Designing a minibinder for a GlnB-like nitrogen fixation protein

The target is nitrogen fixation nifHD region GlnB-like protein 2 from Methanobacterium ivanovii.

Target sequence: MKEIIAIIRPNKINRTKEVLDALGFSSMTANAVFGRGRQKAIVGEVTFAIQNKDLREEEGSMRYIPKRMISLVVPDEDASLVVESIMKVNKTGQIGDGKIFVCPIEDAVRVRTKESGEDAIL

Starting minibinder: GRPLEILVNSIKVKDGILTVIADVNGYRMTLRKKLTPEEAQDMDYILFLIYRFAKRYARELRRRQ

Co-folded model of the target and the binder:
């Protein structure tokens, strides 16, 4: 499994979602139509909002450029297609197109309670 | 569950140290992290960091119920 984190322009968010929906990745209310039951869904969407103005007079303050973020969890075999599809929608060749981070997810299952029970003592 | 909500109050980099103050699902988070010069100039990477720390923080908050 991979987590794909796309940080993109606000005006590209809806088209990006449309492309992802066409690939079978829809909102958290999405349905996996195949019988094995693994749901293909957008697992996170974040709007970064800044309450304070960018205060250039303050030392070290950074200028914020508006962005939107979408997070998906996909099978390894789907990652390249998903990344390419997001890039196609978002690439303009100009500074500010954003970035896509592809993060491996370890599939190590941490049991809720170990047989010794020591993890349950706290 | 619940969608992750991140409201960034400030982003500052001074002497190679990133300081972020944000409200994550209504709870204050402070992130401090040393950045390389290249990372310090990369707002997309900084937003990625904010997301990763906010996701961990939100998960920890749910565990404290």
């Amino acid at each position: 499994m991979k987590e794909i984190i796309a940080i993109i322009r606000p005006n590209k968010i809806n088209r990006t979602k449309e492309v992802l929906d066409a690939l079978g990745f829809s909102s958290m209310t999405a349905n996996a139509v195949f019988g094995r039951g693994r749901q293909k869904a957008i697992v996170g969407e974040v709007t970064f909002a800044i309450q304070n103005k960018d205060l250039r007079e303050e030392e070290g303050s950074m200028r914020y450029i508006p962005k939107r973020m979408i997070s998906l969890v996909v099978p390894d075999e789907d990652a390249s297609l998903v990344v390419e599809s997001i890039m196609k929608v978002n690439k303009t060749g100009q500074i500010g197109d954003g970035k896509i981070f592809v993060c491996p997810i370890e599939d190590a299952v941490r049991v809720r309670t170990k047989e010794s029970g020591e993890d349950a003592i706290l | 569950g619940r969608p992750l909500e991140i409201l960034v109050n400030s982003i500052k980099v001074k002497d190679g140290i990133l300081t972020v103050i944000a409200d994550v699902n209504g709870y204050r988070m402070t992130l401090r992290k040393k950045l390389t010069p290249e990372e310090a100039q990369d707002m997309d990477y900084i937003l990625f960091l904010i997301y990763r720390f906010a996701k961990r923080y939100a998960r920890e908050l749910r565990r404290r119920q």

All structures and binding outcomes here are computed predictions, not laboratory measurements.

Round 1 tries V13Q+Y51F, and the predicted strength of binding shrinks. In the starting binder, Val13 rests against target Met62, while Tyr51 hydrogen-bonds to target Glu3 and Ser71. Phenylalanine lacks the hydroxyl for those bonds, but the variant cannot be placed reliably, and either replacement could be responsible. The start remains the running best.

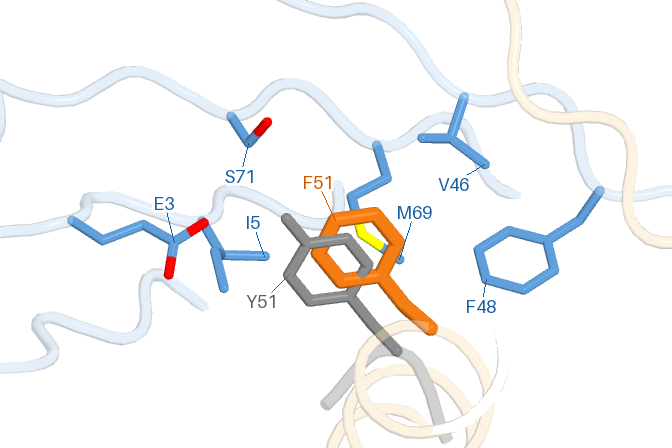
Y51F, with the old side chain in gray, the new one in orange, and target residues including Glu3, Met69 and Ser71 in blue. Only one of the repeated predictions is pictured each time, with dashes for its possible hydrogen bonds; the text counts only contacts that most of the models share.

In round 2, the predicted outcome of V13I+L47M is improved engagement. The binder shifts, and its Leu4 and Ile6 gain backbone hydrogen bonds to target Thr47. Ile13 only grazes the target, while Met47, on the binder's second helix, lies against target Ile7, Phe48, Lys67 and now Met69. Flexible methionine may fit this largely nonpolar patch better than branched leucine. Both replacements enter the running best.

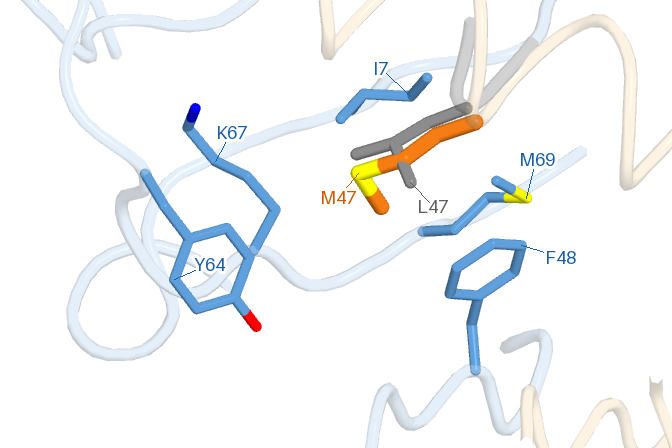
L47M among target Ile7, Phe48, Tyr64, Lys67 and Met69.

Round 3's N9K variant is predicted to associate less readily than the running best and is dropped. On the binder's first strand, position 9 trades a backbone hydrogen bond to target Asn52 for a hydrogen bond and packing with Gln51. Contacts appear elsewhere too, but binder Met47 loses target Met69, which may outweigh them.

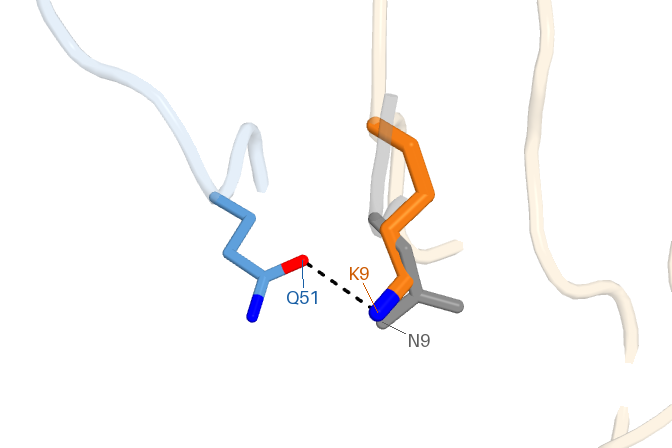
N9K beside target Gln51.

For N9K+I11L+R62A in round 4, modelled binding strength stays about level, so the running best stands. Binder Lys9 and Leu11 only brush the target, and position 62 has no lasting contact before or after. A new salt bridge from binder Lys12 to target Glu58 brings no evident net gain.

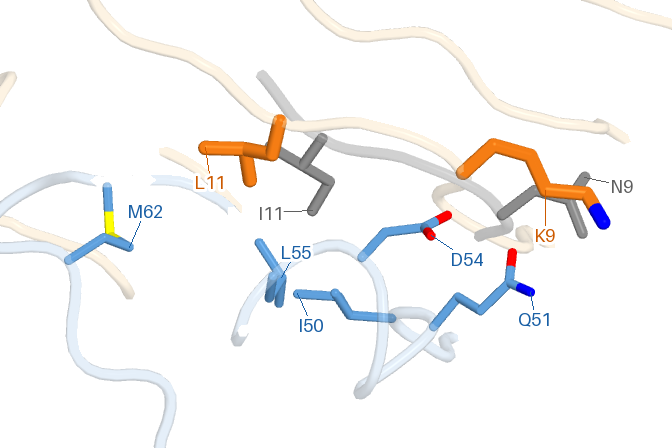
I11L and N9K near target Ile50, Gln51, Asp54, Leu55 and Met62.

The computed outcome of Y51N in round 5 is a large loss, and it is discarded. Binder Tyr51 hydrogen-bonds to target Glu3 and lays its ring against Ile5, Val46 and Met69. The variant has no dependable bound structure, plausibly because asparagine is too short and polar to cover that surface.

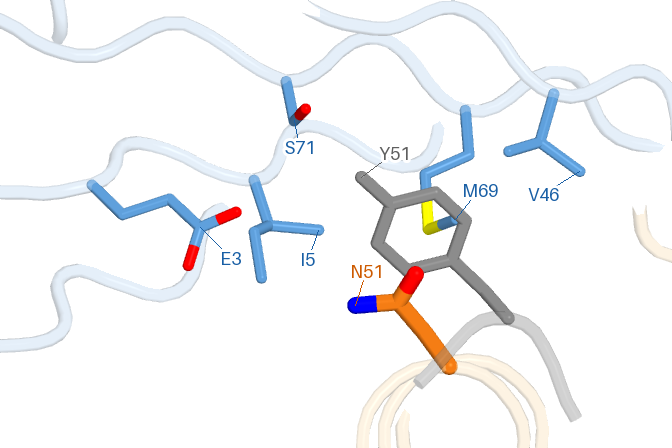
Y51N with target Glu3, Ile5, Val46, Met69 and Ser71.

With Q41R in round 6, the binder is expected to associate about as readily as the running best, which stays. Gln41, on the binder's first helix, skims target Arg56, and its replacement finds no steady partner. Binder Ile11 and Ile13 gain backbone hydrogen bonds without apparent benefit.

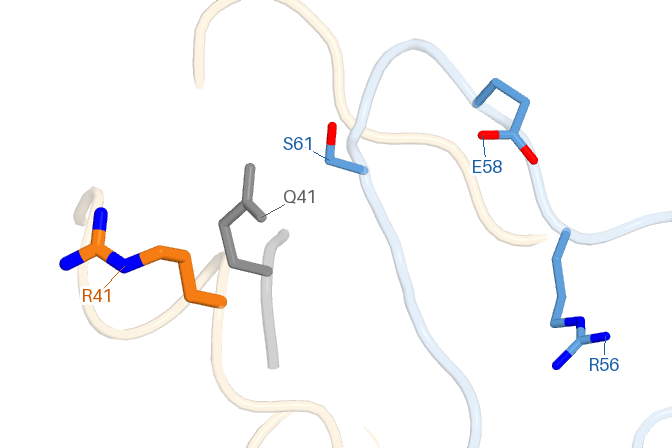
Q41R near target Arg56, Glu58 and Ser61.

Round 7 makes the reversal M47L, and predicted binding weakens. Leucine touches target Tyr64 but gives up Met69, and the backbone bonds from binder Leu4 and Ile6 to target Thr47 vanish. Because binder Ile13 is unchanged, this isolates a benefit of methionine, probably in seating the helix so that the neighboring strand can pair with the target. Met47 stays.

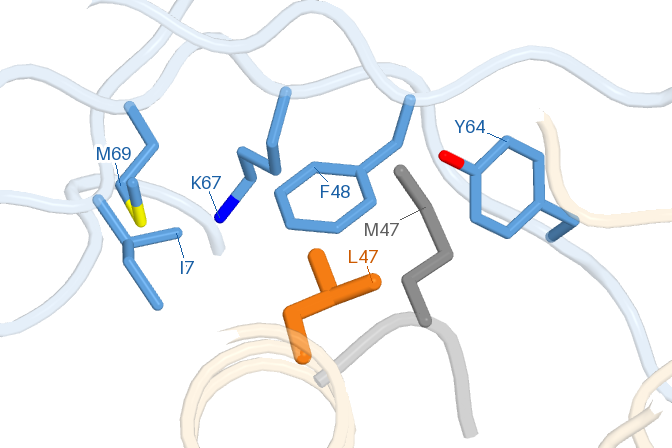
M47L among target Ile7, Phe48, Tyr64, Lys67 and Met69.

In round 8, V8A+K12R+Q41Y brings a large loss in modelled engagement and is set aside. Binder Val8 nestles against target Phe48 and Ile50 while its backbone bonds to Ala49 and Gln51, whereas binder Lys12 and Gln41 make little contact. Trimming valine to alanine is therefore a reasonable suspect, though three replacements and an uncertain placement leave the cause open.

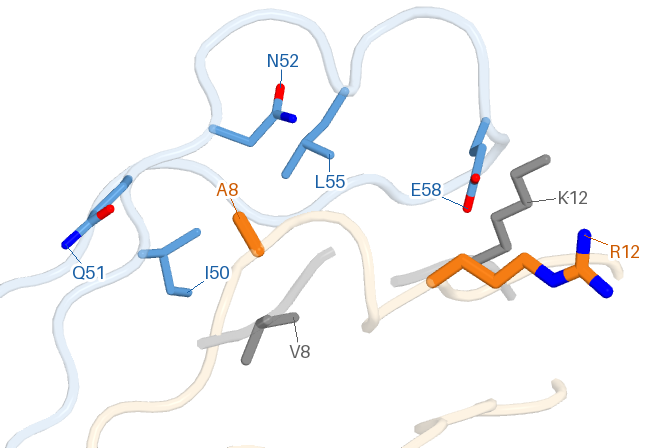
V8A and K12R near target Ile50, Gln51, Leu55 and Glu58, with the old binder laid onto the new pose.

Round 9's N9K+I11L+F53E variant is predicted to associate slightly more readily and becomes the running best. Binder Lys9 hydrogen-bonds to target Gln51, and Leu11 settles against target Leu55, which isoleucine only grazed. Position 53 has no steady contact either way. The closer nonpolar fit may help, but round 4 includes the same strand replacements without a gain, so none earns sole credit.

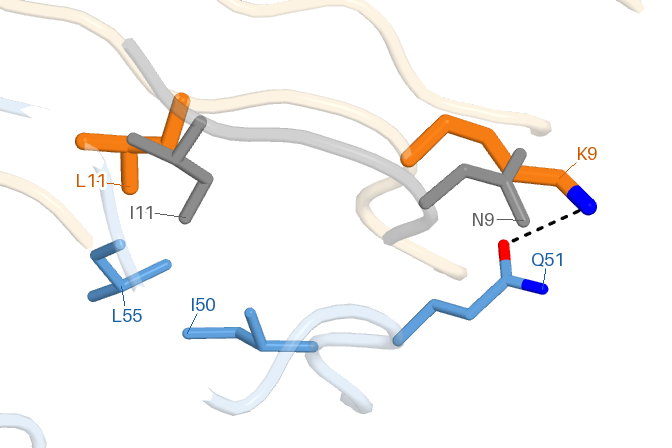
I11L and N9K beside target Ile50, Gln51 and Leu55.

For I6M+D42I+R52M in round 10, computed binding strength falls sharply, and no trustworthy complex emerges. Binder Ile6 had contacted target Phe48 within the paired strand, and Asp42 had formed a salt bridge with target Lys99 that isoleucine cannot make. Either change seems a likelier cause than replacing Arg52, which has no steady partner. The variant is dropped.

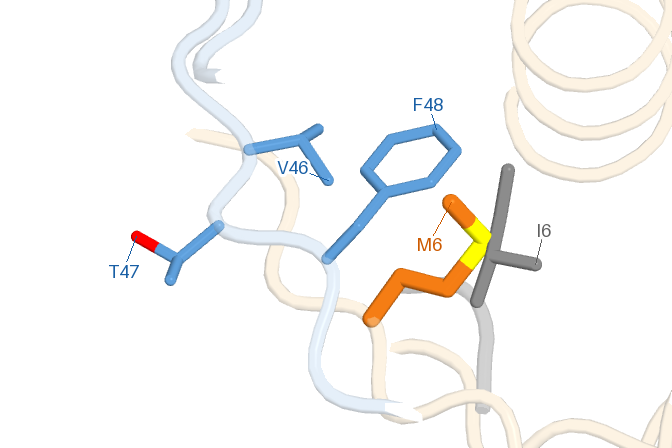
I6M beside target Val46, Thr47 and Phe48.

The predicted outcome of D44Y+I50M in round 11 is a loss, so neither is kept. The binder shifts, though position 50 still meets target Phe48. Binder Tyr44 adds contacts with target Ile7 and Phe101 and a hydrogen bond to the Gly98 backbone, but forfeits aspartate's salt bridge to Lys67. Beside two target lysines, negative charge may be worth more than bulk.

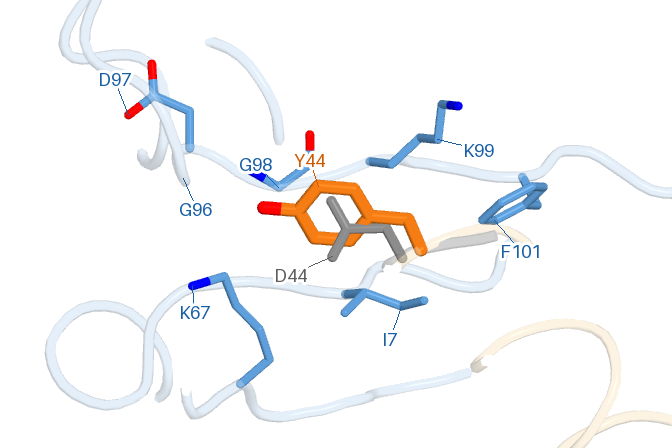
D44Y among target Ile7, Lys67, Gly98, Lys99 and Phe101.

In round 12, D15N+F48M is expected to associate far less readily than the running best and is discarded. Binder Asp15 has no lasting contact, whereas binder Phe48 covers target Ile5, Phe101 and Cys103. Losing that broad aromatic face is the likelier explanation, although the variant's placement is too uncertain to confirm it.

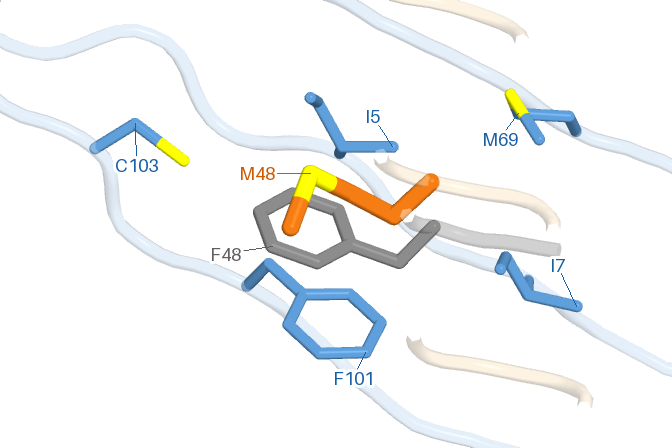
F48M with target Ile5, Ile7, Met69, Phe101 and Cys103.

For R2P+E38D+R62A in round 13, predicted binding strength grows slightly, and all three are carried forward. None of these binder positions steadily touches the target before or after, and binder Lys14 loses a contact with target Glu58. The contacts do not explain this gain.

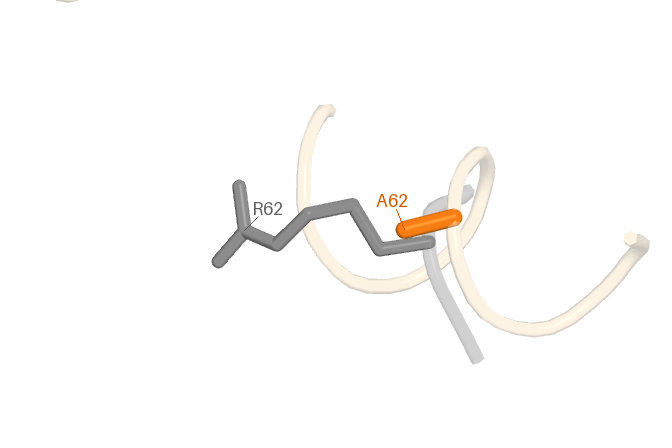
R62A, with no target residue close enough to draw.

In round 14, the computed outcome of R52M is a slight improvement, and it joins the running best. Where arginine had no steady partner, binder Met52 lightly touches target Ile5, perhaps extending the helix's nonpolar face, although binder Asp15 now sits near the like-charged target Glu59. This result also points toward the other two replacements as the trouble in round 10.

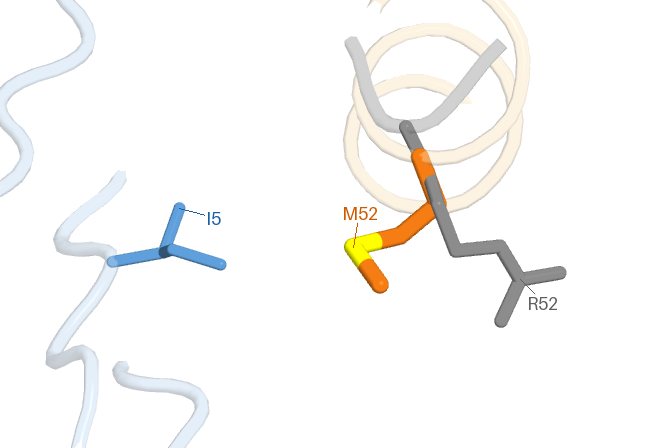
R52M near target Ile5.

Round 15's K12L+I13D+M47L variant is predicted to associate far less readily than the running best and is dropped. Binder position 12 loses its salt bridge to target Glu58, position 13 its nonpolar contact with target Met62, and position 47 its contacts with target Tyr64 and Met69. The binder shifts, and new backbone bonds apparently fail to compensate. M47L is unfavorable alone, but its share of this loss is unknown.

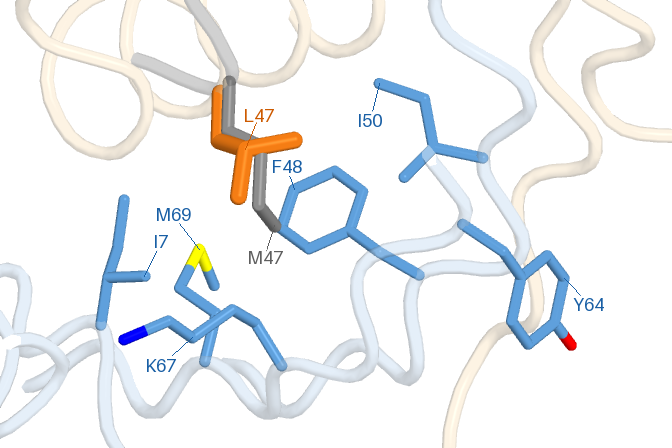
M47L among target Ile7, Phe48, Ile50, Tyr64, Lys67 and Met69.

The best design overall comes from round 14 and carries R2P+N9K+I11L+V13I+E38D+L47M+R52M+F53E+R62A. It is predicted to bind far better than the start, with moderate confidence in the modelled interface.

Final sequence: GPPLEILVKSLKIKDGILTVIADVNGYRMTLRKKLTPDEAQDMDYIMFLIYMEAKRYARELARRQ

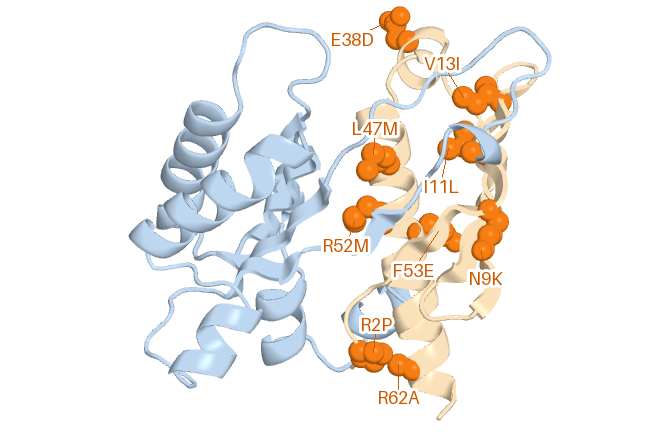
The whole final complex, with the target pale blue, the binder pale orange, and side chains that differ from the start as orange spheres.

The predictions favor a binder that holds this target with both a strand and a helix. Along the strand, binder Leu4, Ile6 and Val8 pair their backbones with target Thr47 and Ala49. Nonpolar side chains at binder positions 6, 8, 11 and 13 cover target Phe48, Ile50, Leu55 and Met62, while Lys12 complements target Glu58.

On the helix, the best-supported preferences are methionine at 47, reaching target Met69, and tyrosine at 51, combining ring packing with a hydrogen bond to target Glu3. Combined replacements also suggest keeping an aromatic ring at binder position 48 and acids at 42 and 44, opposite target Lys99 and Lys67. Binder Lys55 pairs with target Glu3 but is never varied. The predictions argue against shrinking the nonpolar anchors, removing charges that have partners, or assuming that extra contacts will make up for either.